# Side chains at the interface of a PilR minibinder

The target is the type IV fimbriae expression regulatory protein PilR, from Bacteroidota.

Target sequence: MKEQILVVDDEVEICLLLSGMLKKMGFAVTYAHSVSEGLEKLIENNYDIVFLDLNLPDGLGFHLIPEVKKTNPDAKVIIISAYDGNVERQRASSEGASFFIPKPFNKKMIVNALEELEISHSSHNS

Starting minibinder sequence: PTEEEKFRARFDWILAAYVELFDDLSEEEKQEKLNRMRAEAASVDFKELKRLMADVVDEIAAMQN

In silico complex, binder last:
């Protein structure tokens, strides 16, 4: 069974890189480039994991968290942000985020987040 | 930092992530590829650097089909 991931980030390069990494791990990946586009994707499908950039052209990524949880209360929300202050981390947690990944990130950081959230690559029994 | 300096920093980490997408390369081959791409990026001006970024982005998109 293929878990569904939404990536919300206005930087196309980041969406493509993250999608490439996640697809190779066995996930189905959709991406959006704004809060409004993210909302459209959430109306169309449910997602098991959502990667959210905080600074989007039409608002703060935090605004998507309630809608993600409304469509799937078990969804894991992972914040990706260039701003790695205690205030931003604390706000992410209080808004319902499951994990925080600073930019710049690499594959190891993505794998670590998935492992910490106990998200298995269940399509790959080893 | 200038706009070029910000772009160069961003391109550098994108290159590091990009080479990790090559499943058929060893870790040594990935590092060699990254070193060559970094050297090319360092040798060109900002206009050419933007073109190189576009080429990398196009290749990443093609790899996902």
């Amino acid at each position: 069974m293929k878990e569904q991931i939404l990536v919300v980030d206005d930087e196309v390069e980041i969406c493509l890189l993250l999608s490439g990494m996640l697809k190779k791990m066995g996930f189905a990946v959709t991406y959006a480039h704004s809060v409004s586009e993210g909302l459209e994707k959430l109306i169309e499908n449910n997602y098991d994991i959502v990667f959210l950039d905080l600074n989007l052209p039409d608002g703060l990524g935090f605004h998507l968290i309630p809608e993600v949880k409304k469509t799937n209360p078990d969804a894991k929300v992972i914040i990706i942000s260039a701003y790695d202050g205690n205030v931003e981390r604390q706000r992410a947690s209080s808004e319902g985020a499951s994990f925080f990944i600073p930019k710049p990130f690499n594959k190891k950081m993505i794998v670590n987040a998935l492992e910490e959230l106990e998200i298995s690559h269940s399509s790959h029994n080893s | 930092p200038t706009e070029e300096e910000k772009f160069r920093a961003r391109f550098d980490w994108i290159l590091a992530a990009y080479v990790e997408l090559f499943d058929d390369l060893s870790e040594e081959e990935k590092q060699e590829k990254l070193n060559r791409m970094r050297a090319e990026a360092a040798s060109v001006d900002f206009k050419e650097l933007k073109r190189l970024m576009a080429d990398v982005v196009d290749e990443i998109a093609a790899m996902q089909n």

All structures and binding outcomes here come from prediction, and none has been measured.

## The binder's first helix and the loop after it

In the binder's first helix, Arg10 forms salt bridges with the target's Glu11 and Glu13, while Ile14 rests against the target's Glu13 and Leu17. With Arg10 to His and Ile14 to Tyr, is predicted binding tighter, looser or the same?

Much tighter, and this mutant becomes the best design so far. His10 hydrogen-bonds to the target's Glu13, and Tyr14 keeps the old packing while adding a hydrogen bond to that glutamate's backbone. The binder's Met53 and Gln64 also gain contact with the target's Glu13 and Lys23, respectively. A closer fit around Glu13 may explain the gain, though neither replacement can be credited alone.

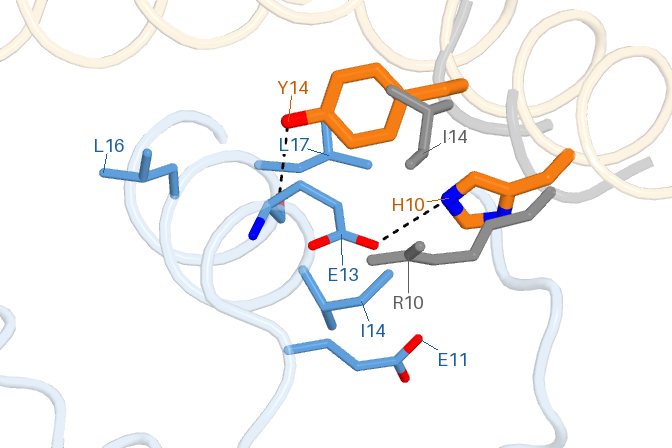
Arg10 to His and Ile14 to Tyr, with old side chains in gray, new ones in orange, and the target's Glu11, Glu13, Ile14, Leu16 and Leu17 in blue. Each close-up shows one of several predicted models, with close polar atoms joined by dashes; the text goes by what most predictions agree on, which may be fewer bonds.

The binder's loop residue Asp23 touches the target's Lys24 and His124, forming a salt bridge with the lysine. Is the Asp23 to Trp mutant predicted to bind more strongly or more weakly than the best design so far?

More weakly, so Asp23 stays. Tryptophan reaches the same target residues but has no charge to pair with the lysine. Its bulk probably cannot make up for the salt bridge.

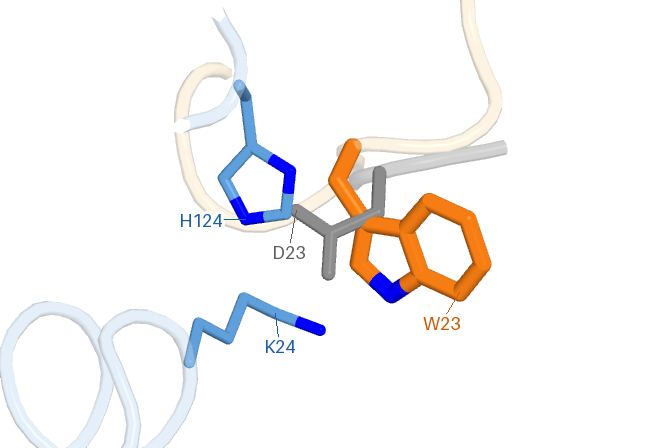
Asp23 to Trp beside the target's Lys24 and His124.

The binder's Tyr14 lies against the target's Glu13 and Leu17, and Ala61, in the third helix, meets the target's Leu16. Do Tyr14 to Leu and Ala61 to Arg weaken the modelled interaction?

Yes, greatly, and neither is kept. Leu14 retains contact with the target's Leu17 but loses both the packing and the backbone hydrogen bond at Glu13. Arg61 still meets Leu16. Elsewhere, the binder's His10 gains packing against Glu13, and its Gln64 leaves the target's Lys23. The losses at position 14 are a plausible cause, but the arginine may contribute.

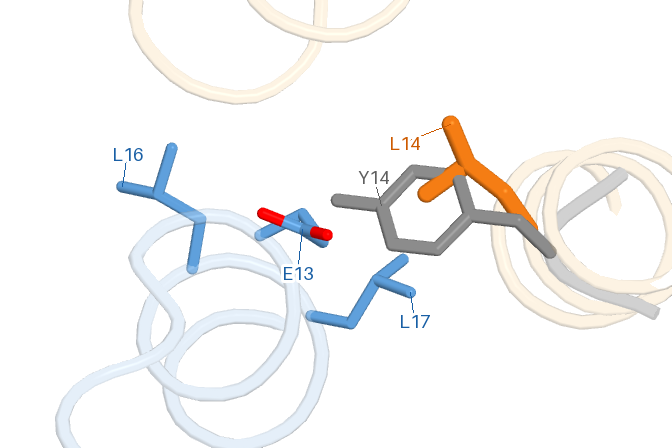
Tyr14 to Leu near the target's Glu13, Leu16 and Leu17.

Could you tell me whether Asp23 to Ser, at the binder loop position that touches the target's His124 and pairs with its Lys24, improves predicted affinity?

No, predicted affinity drops sharply, and the mutant is set aside. It cannot be placed reliably on the target, so its contacts are unknown. Serine is polar but neutral, which again suggests that the negative charge matters.

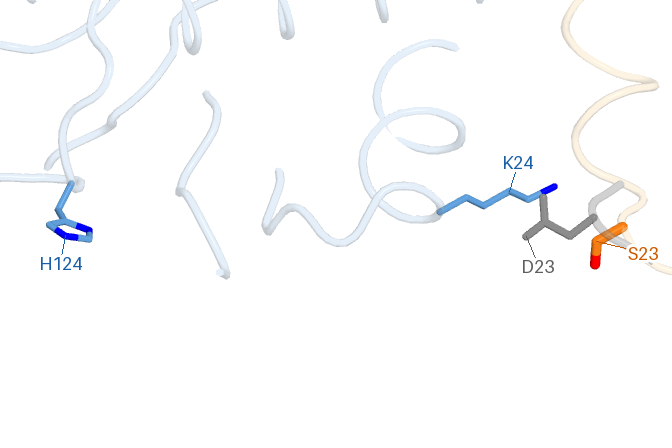
Asp23 to Ser with the target's Lys24 and His124.

The binder's Tyr14 covers the target's Leu17 and Glu13 and hydrogen-bonds to the latter's backbone. Would ordering Tyr14 to Asn be expected to give me a better binder than I have now?

No, a far worse one is predicted, so Tyr14 remains. No dependable bound arrangement emerges. Asparagine can form hydrogen bonds, but it is probably too short and polar to cover the target's leucine.

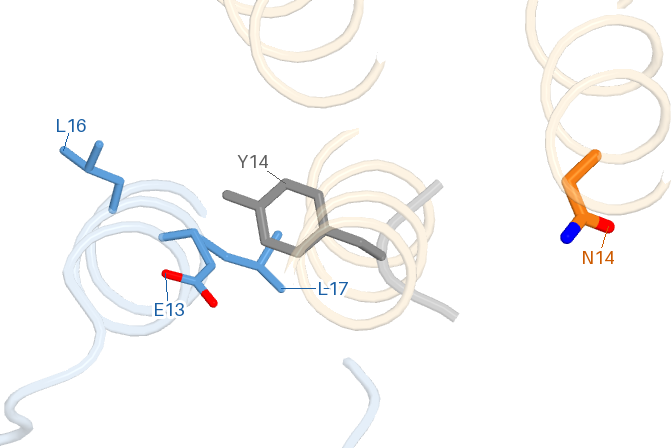
Tyr14 to Asn, laid onto the earlier design's pose, with the target's Glu13, Leu16 and Leu17.

What is the verdict on Tyr14 to Glu, at the same binder position facing the target's Glu13 and Leu17: tighter, looser or unchanged predicted binding?

Much looser, and it is discarded. The modelled placement is too uncertain to read contacts from. A carboxylate would presumably be uncomfortable beside both a leucine and another glutamate. Together with the asparagine result, this suggests that the position needs nonpolar surface.

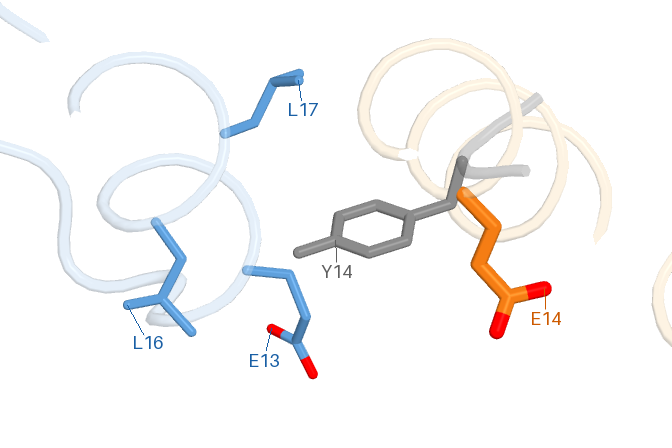
Tyr14 to Glu with the target's Glu13, Leu16 and Leu17.

## Around the target's Leu16, Phe105 and Lys24

Ala61, in the binder's third helix, sits against the target's Leu16. Is the Ala61 to Glu mutant computed to be a stronger or weaker binder than the best design so far?

Neither, as it is about on par, and Ala61 is retained. Glu61 keeps the contact with Leu16 and adds no other. Its carbons may supply what alanine does while its charge points toward water.

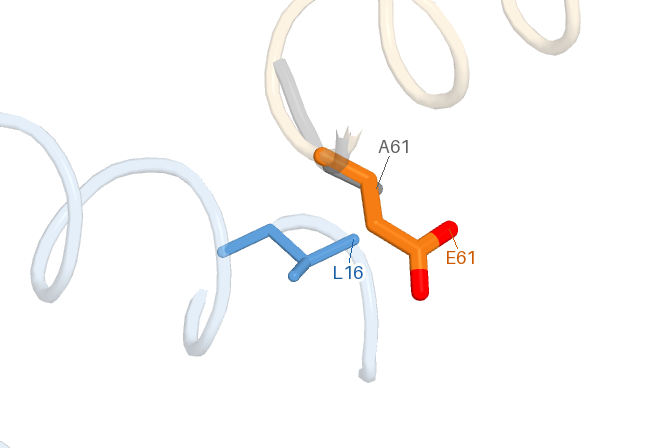
Ala61 to Glu beside the target's Leu16.

Trp13, in the binder's first helix, nestles among the target's Ile14, Leu17, Pro104 and Phe105 and hydrogen-bonds to the Phe105 backbone. The binder's loop residue Leu25 only grazes the target's Ser126. Do Trp13 to Tyr and Leu25 to Ser weaken the predicted interaction?

Yes, severely, and both are dropped. The mutant has no trustworthy position on the target. Tyrosine may be unable to match the shape and hydrogen-bond geometry of tryptophan's indole ring, although losing Leu25 could also unsettle the binder's own fold.

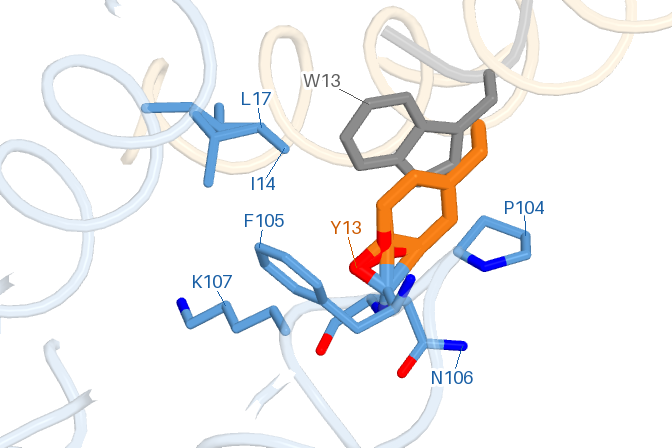
Trp13 to Tyr among the target's Ile14, Leu17, Pro104 and Phe105.

The binder's Asp23 pairs with the target's Lys24 and touches its His124, while Val57, in the binder's third helix, brushes the target's Glu13 and Leu16. Can you say whether Asp23 to Met with Val57 to Thr improves computed affinity?

No, computed affinity falls steeply, and neither is adopted. Met23 touches Lys24 without a salt bridge and loses His124, while Thr57 remains marginal. The binder also loses Tyr14's backbone hydrogen bond to Glu13 and Gln64's packing against the target's Lys23. The missing charge fits the other results at position 23, though the threonine's share is unknown.

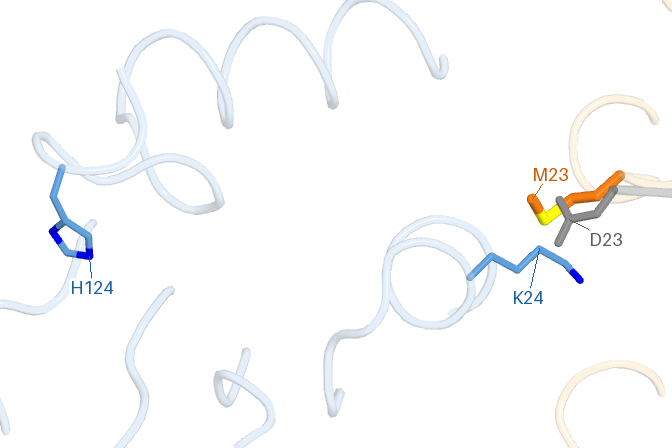
Asp23 to Met near the target's Lys24 and His124.

## Between the target's Met21 and Lys107

Leu21, late in the binder's first helix, fits against the target's Gly20 and Met21. Would ordering Leu21 to Tyr give me a better predicted binder?

No, a much worse one, so Leu21 stays. Tyr21 keeps Gly20, reaches the target's Lys24 and hydrogen-bonds to the backbone of its Leu17, but loses Met21. The binder's Gln64 also loses contacts with the target's Ser19 and Lys23. The longer ring may displace neighboring packing at a cost that the new hydrogen bond cannot repay.

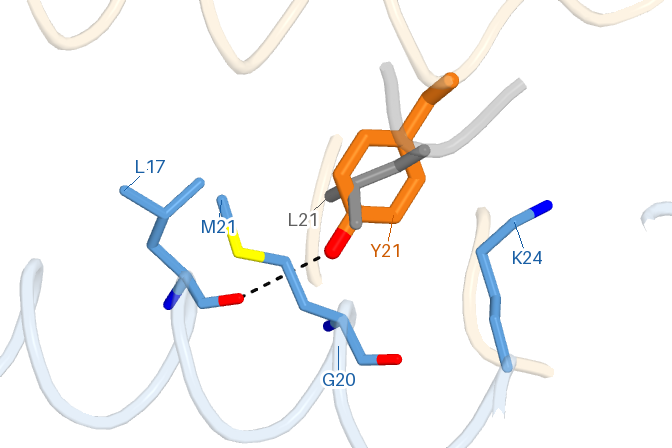
Leu21 to Tyr with the target's Leu17, Gly20, Met21 and Lys24.

Glu20, in the binder's first helix, has only glancing contact with the target's Lys107. Does Glu20 to Phe weaken the modelled interaction?

Yes, by a wide margin, and Glu20 is kept. Phe20 actually lies against Lys107, so the contacts do not explain the drop. One possibility is that glutamate attracts the lysine at a distance.

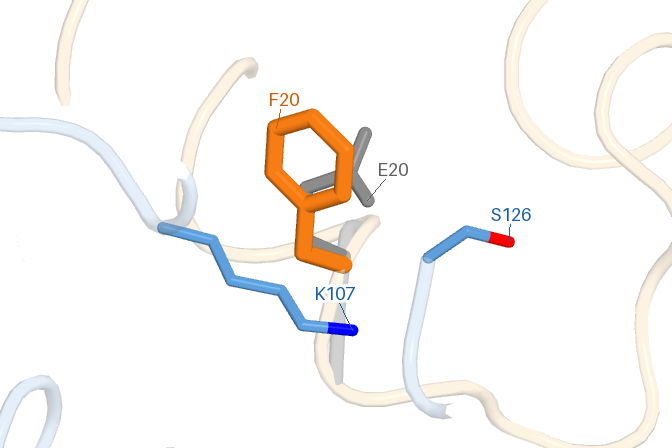
Glu20 to Phe near the target's Lys107 and Ser126.

The binder's Asp23 meets the target's Lys24 and His124, and Glu27, in its second helix, scarcely reaches the target's Ser126. Do Asp23 to Gln and Glu27 to Gln improve the expected affinity?

No, expected affinity is far lower, and both acids stay. The prediction settles on no reliable complex. Each replacement removes a negative charge, and losing the salt bridge to Lys24 seems the likelier cause, given the other neutral residues tried at position 23.

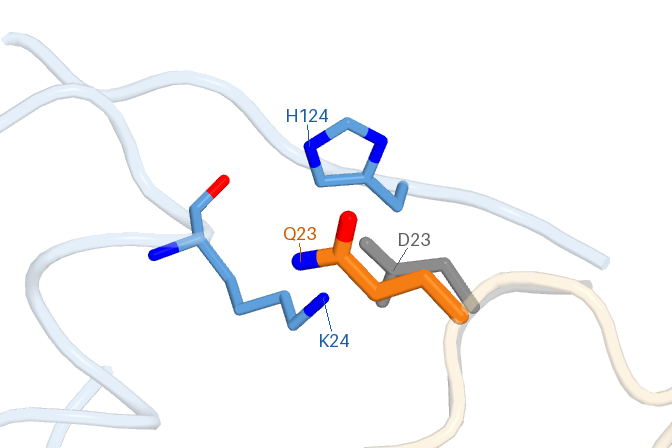
Asp23 to Gln, laid onto the earlier design's pose, with the target's Lys24 and His124.

Ala17, in the binder's first helix, touches only the target's Leu17. Would ordering Ala17 to Leu be expected to give me a better binder?

Yes, a better one is predicted, and it becomes the best design so far. The new leucine keeps that contact and extends to the target's Met21, Phe105 and Asn106, apparently filling a largely nonpolar space that alanine leaves open.

Its neighbors adjust. The binder's Trp13 trades the target's Leu17 for Lys103. The binder's His10 and Tyr14 lose their hydrogen bonds to Glu13, and Tyr14 now bonds to the target's Glu11 and touches its Ile14.

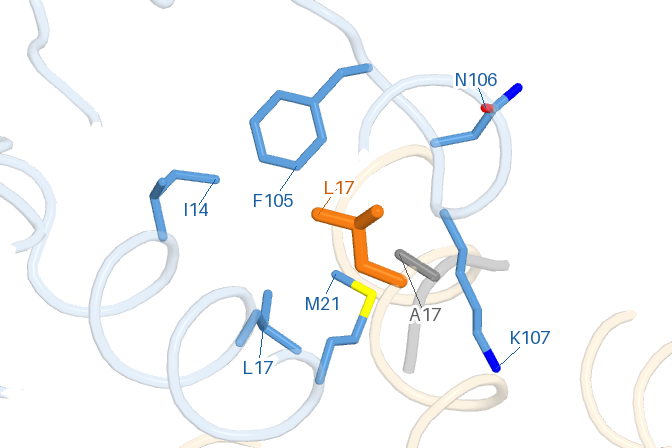
Ala17 to Leu among the target's Leu17, Met21, Phe105 and Asn106.

## The target's acidic patch and the face of the first helix

The binder's Tyr14 now hydrogen-bonds to the target's Glu11 and lies against its Glu13, Ile14 and Leu17. Met53, in the binder's third helix, has no steady target contact. With Tyr14 to Ile and Met53 to Lys, is predicted binding tighter, looser or the same?

Tighter, and both replacements join His10 and Leu17 in the best design so far. The restored Ile14 rests against the target's Glu13 and Leu17, Lys53 forms a salt bridge with Glu13, and His10 gains a hydrogen bond to Glu11. The charge pair may drive the gain while isoleucine preserves enough packing, but their effects are not separated.

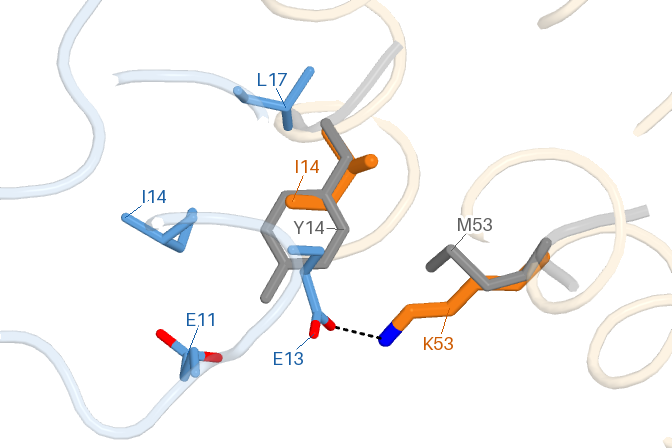
Tyr14 to Ile and Met53 to Lys with the target's Glu11, Glu13, Ile14 and Leu17.

The binder's Glu20 now leans on the target's Lys107. Its Leu21 contacts the target's Gly20, Met21 and Lys24, with a backbone hydrogen bond to that last residue. Do Glu20 to Tyr and Leu21 to Ile make a stronger or weaker predicted binder?

A much weaker one, and neither is carried forward. Both new residues hydrogen-bond to Lys24 through their backbones, but the old packing is gone, and the binder's Leu17 loses Met21 too. His10 gains a hydrogen bond to the target's Glu13, and the binder's Lys30 no longer sits near the like-charged Lys107. The lost packing probably outweighs these benefits, and either replacement could be responsible.

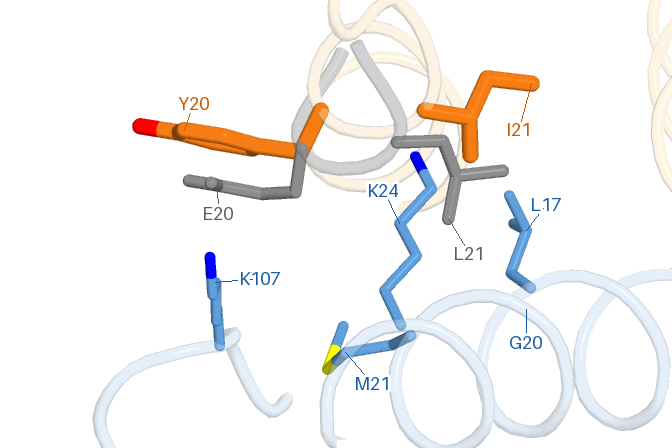
Glu20 to Tyr and Leu21 to Ile near the target's Gly20, Met21, Lys24 and Lys107.

The binder's Trp13 spans the target's Ile14, Lys103, Pro104 and Phe105 and hydrogen-bonds to the Phe105 backbone. Does Trp13 to Met weaken the computed interaction?

Yes, greatly, so Trp13 stays. Methionine still reaches the target's Ile14, Pro104 and Phe105 but loses Lys103 and the hydrogen bond. The binder's Leu17 and Leu21 both lose the target's Met21. The rigid indole seems to position the helix in a way that a flexible nonpolar chain cannot.

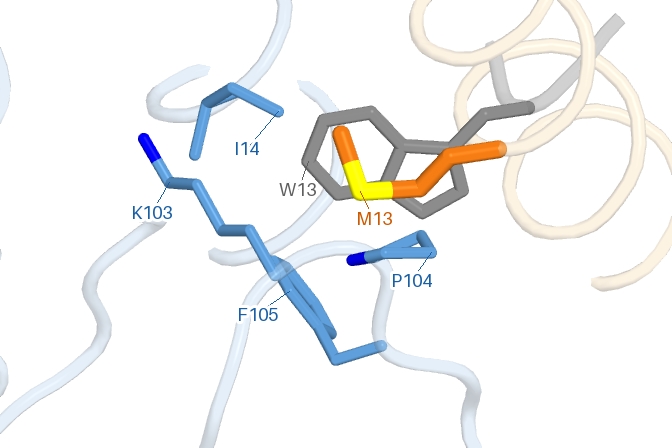
Trp13 to Met among the target's Ile14, Lys103, Pro104 and Phe105.

## The whole interface

Which design comes out best overall?

It carries Arg10 to His, Ala17 to Leu and Met53 to Lys, with position 14 back at isoleucine. It is predicted to bind far better than the starting design, and its interface is modelled with confidence.

Its sequence: PTEEEKFRAHFDWILALYVELFDDLSEEEKQEKLNRMRAEAASVDFKELKRLKADVVDEIAAMQN

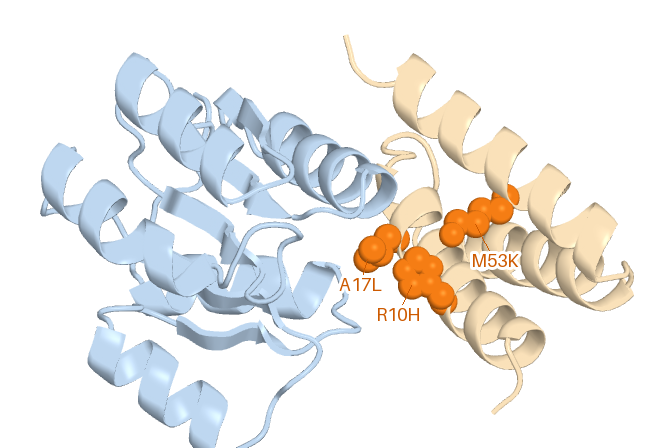
The final complex, with the target in pale blue, the binder in pale orange and side chains that differ from the start as orange spheres.

What does this target want from a binder?

The predictions favor a nonpolar face on the binder's first helix. This means tryptophan at 13 against the target's loop around Phe105, leucines at 17 and 21 reaching the target's Met21, and isoleucine or tyrosine at 14 over its Glu13 and Leu17. The binder's Ile60, never varied, adds packing against the target's Leu16 and Leu17.

Around that face, they favor complementary charges: aspartate at 23 for the target's Lys24 and glutamate at 20 near its Lys107. Lysine at 53 and histidine at 10 appear to suit the target's Glu13 and Glu11, though each arrives alongside another replacement. Position 61 tolerates glutamate without gain.

The predictions argue against neutralizing position 23, putting asparagine or glutamate at 14, placing aromatic rings at 20 or 21, and giving up Trp13.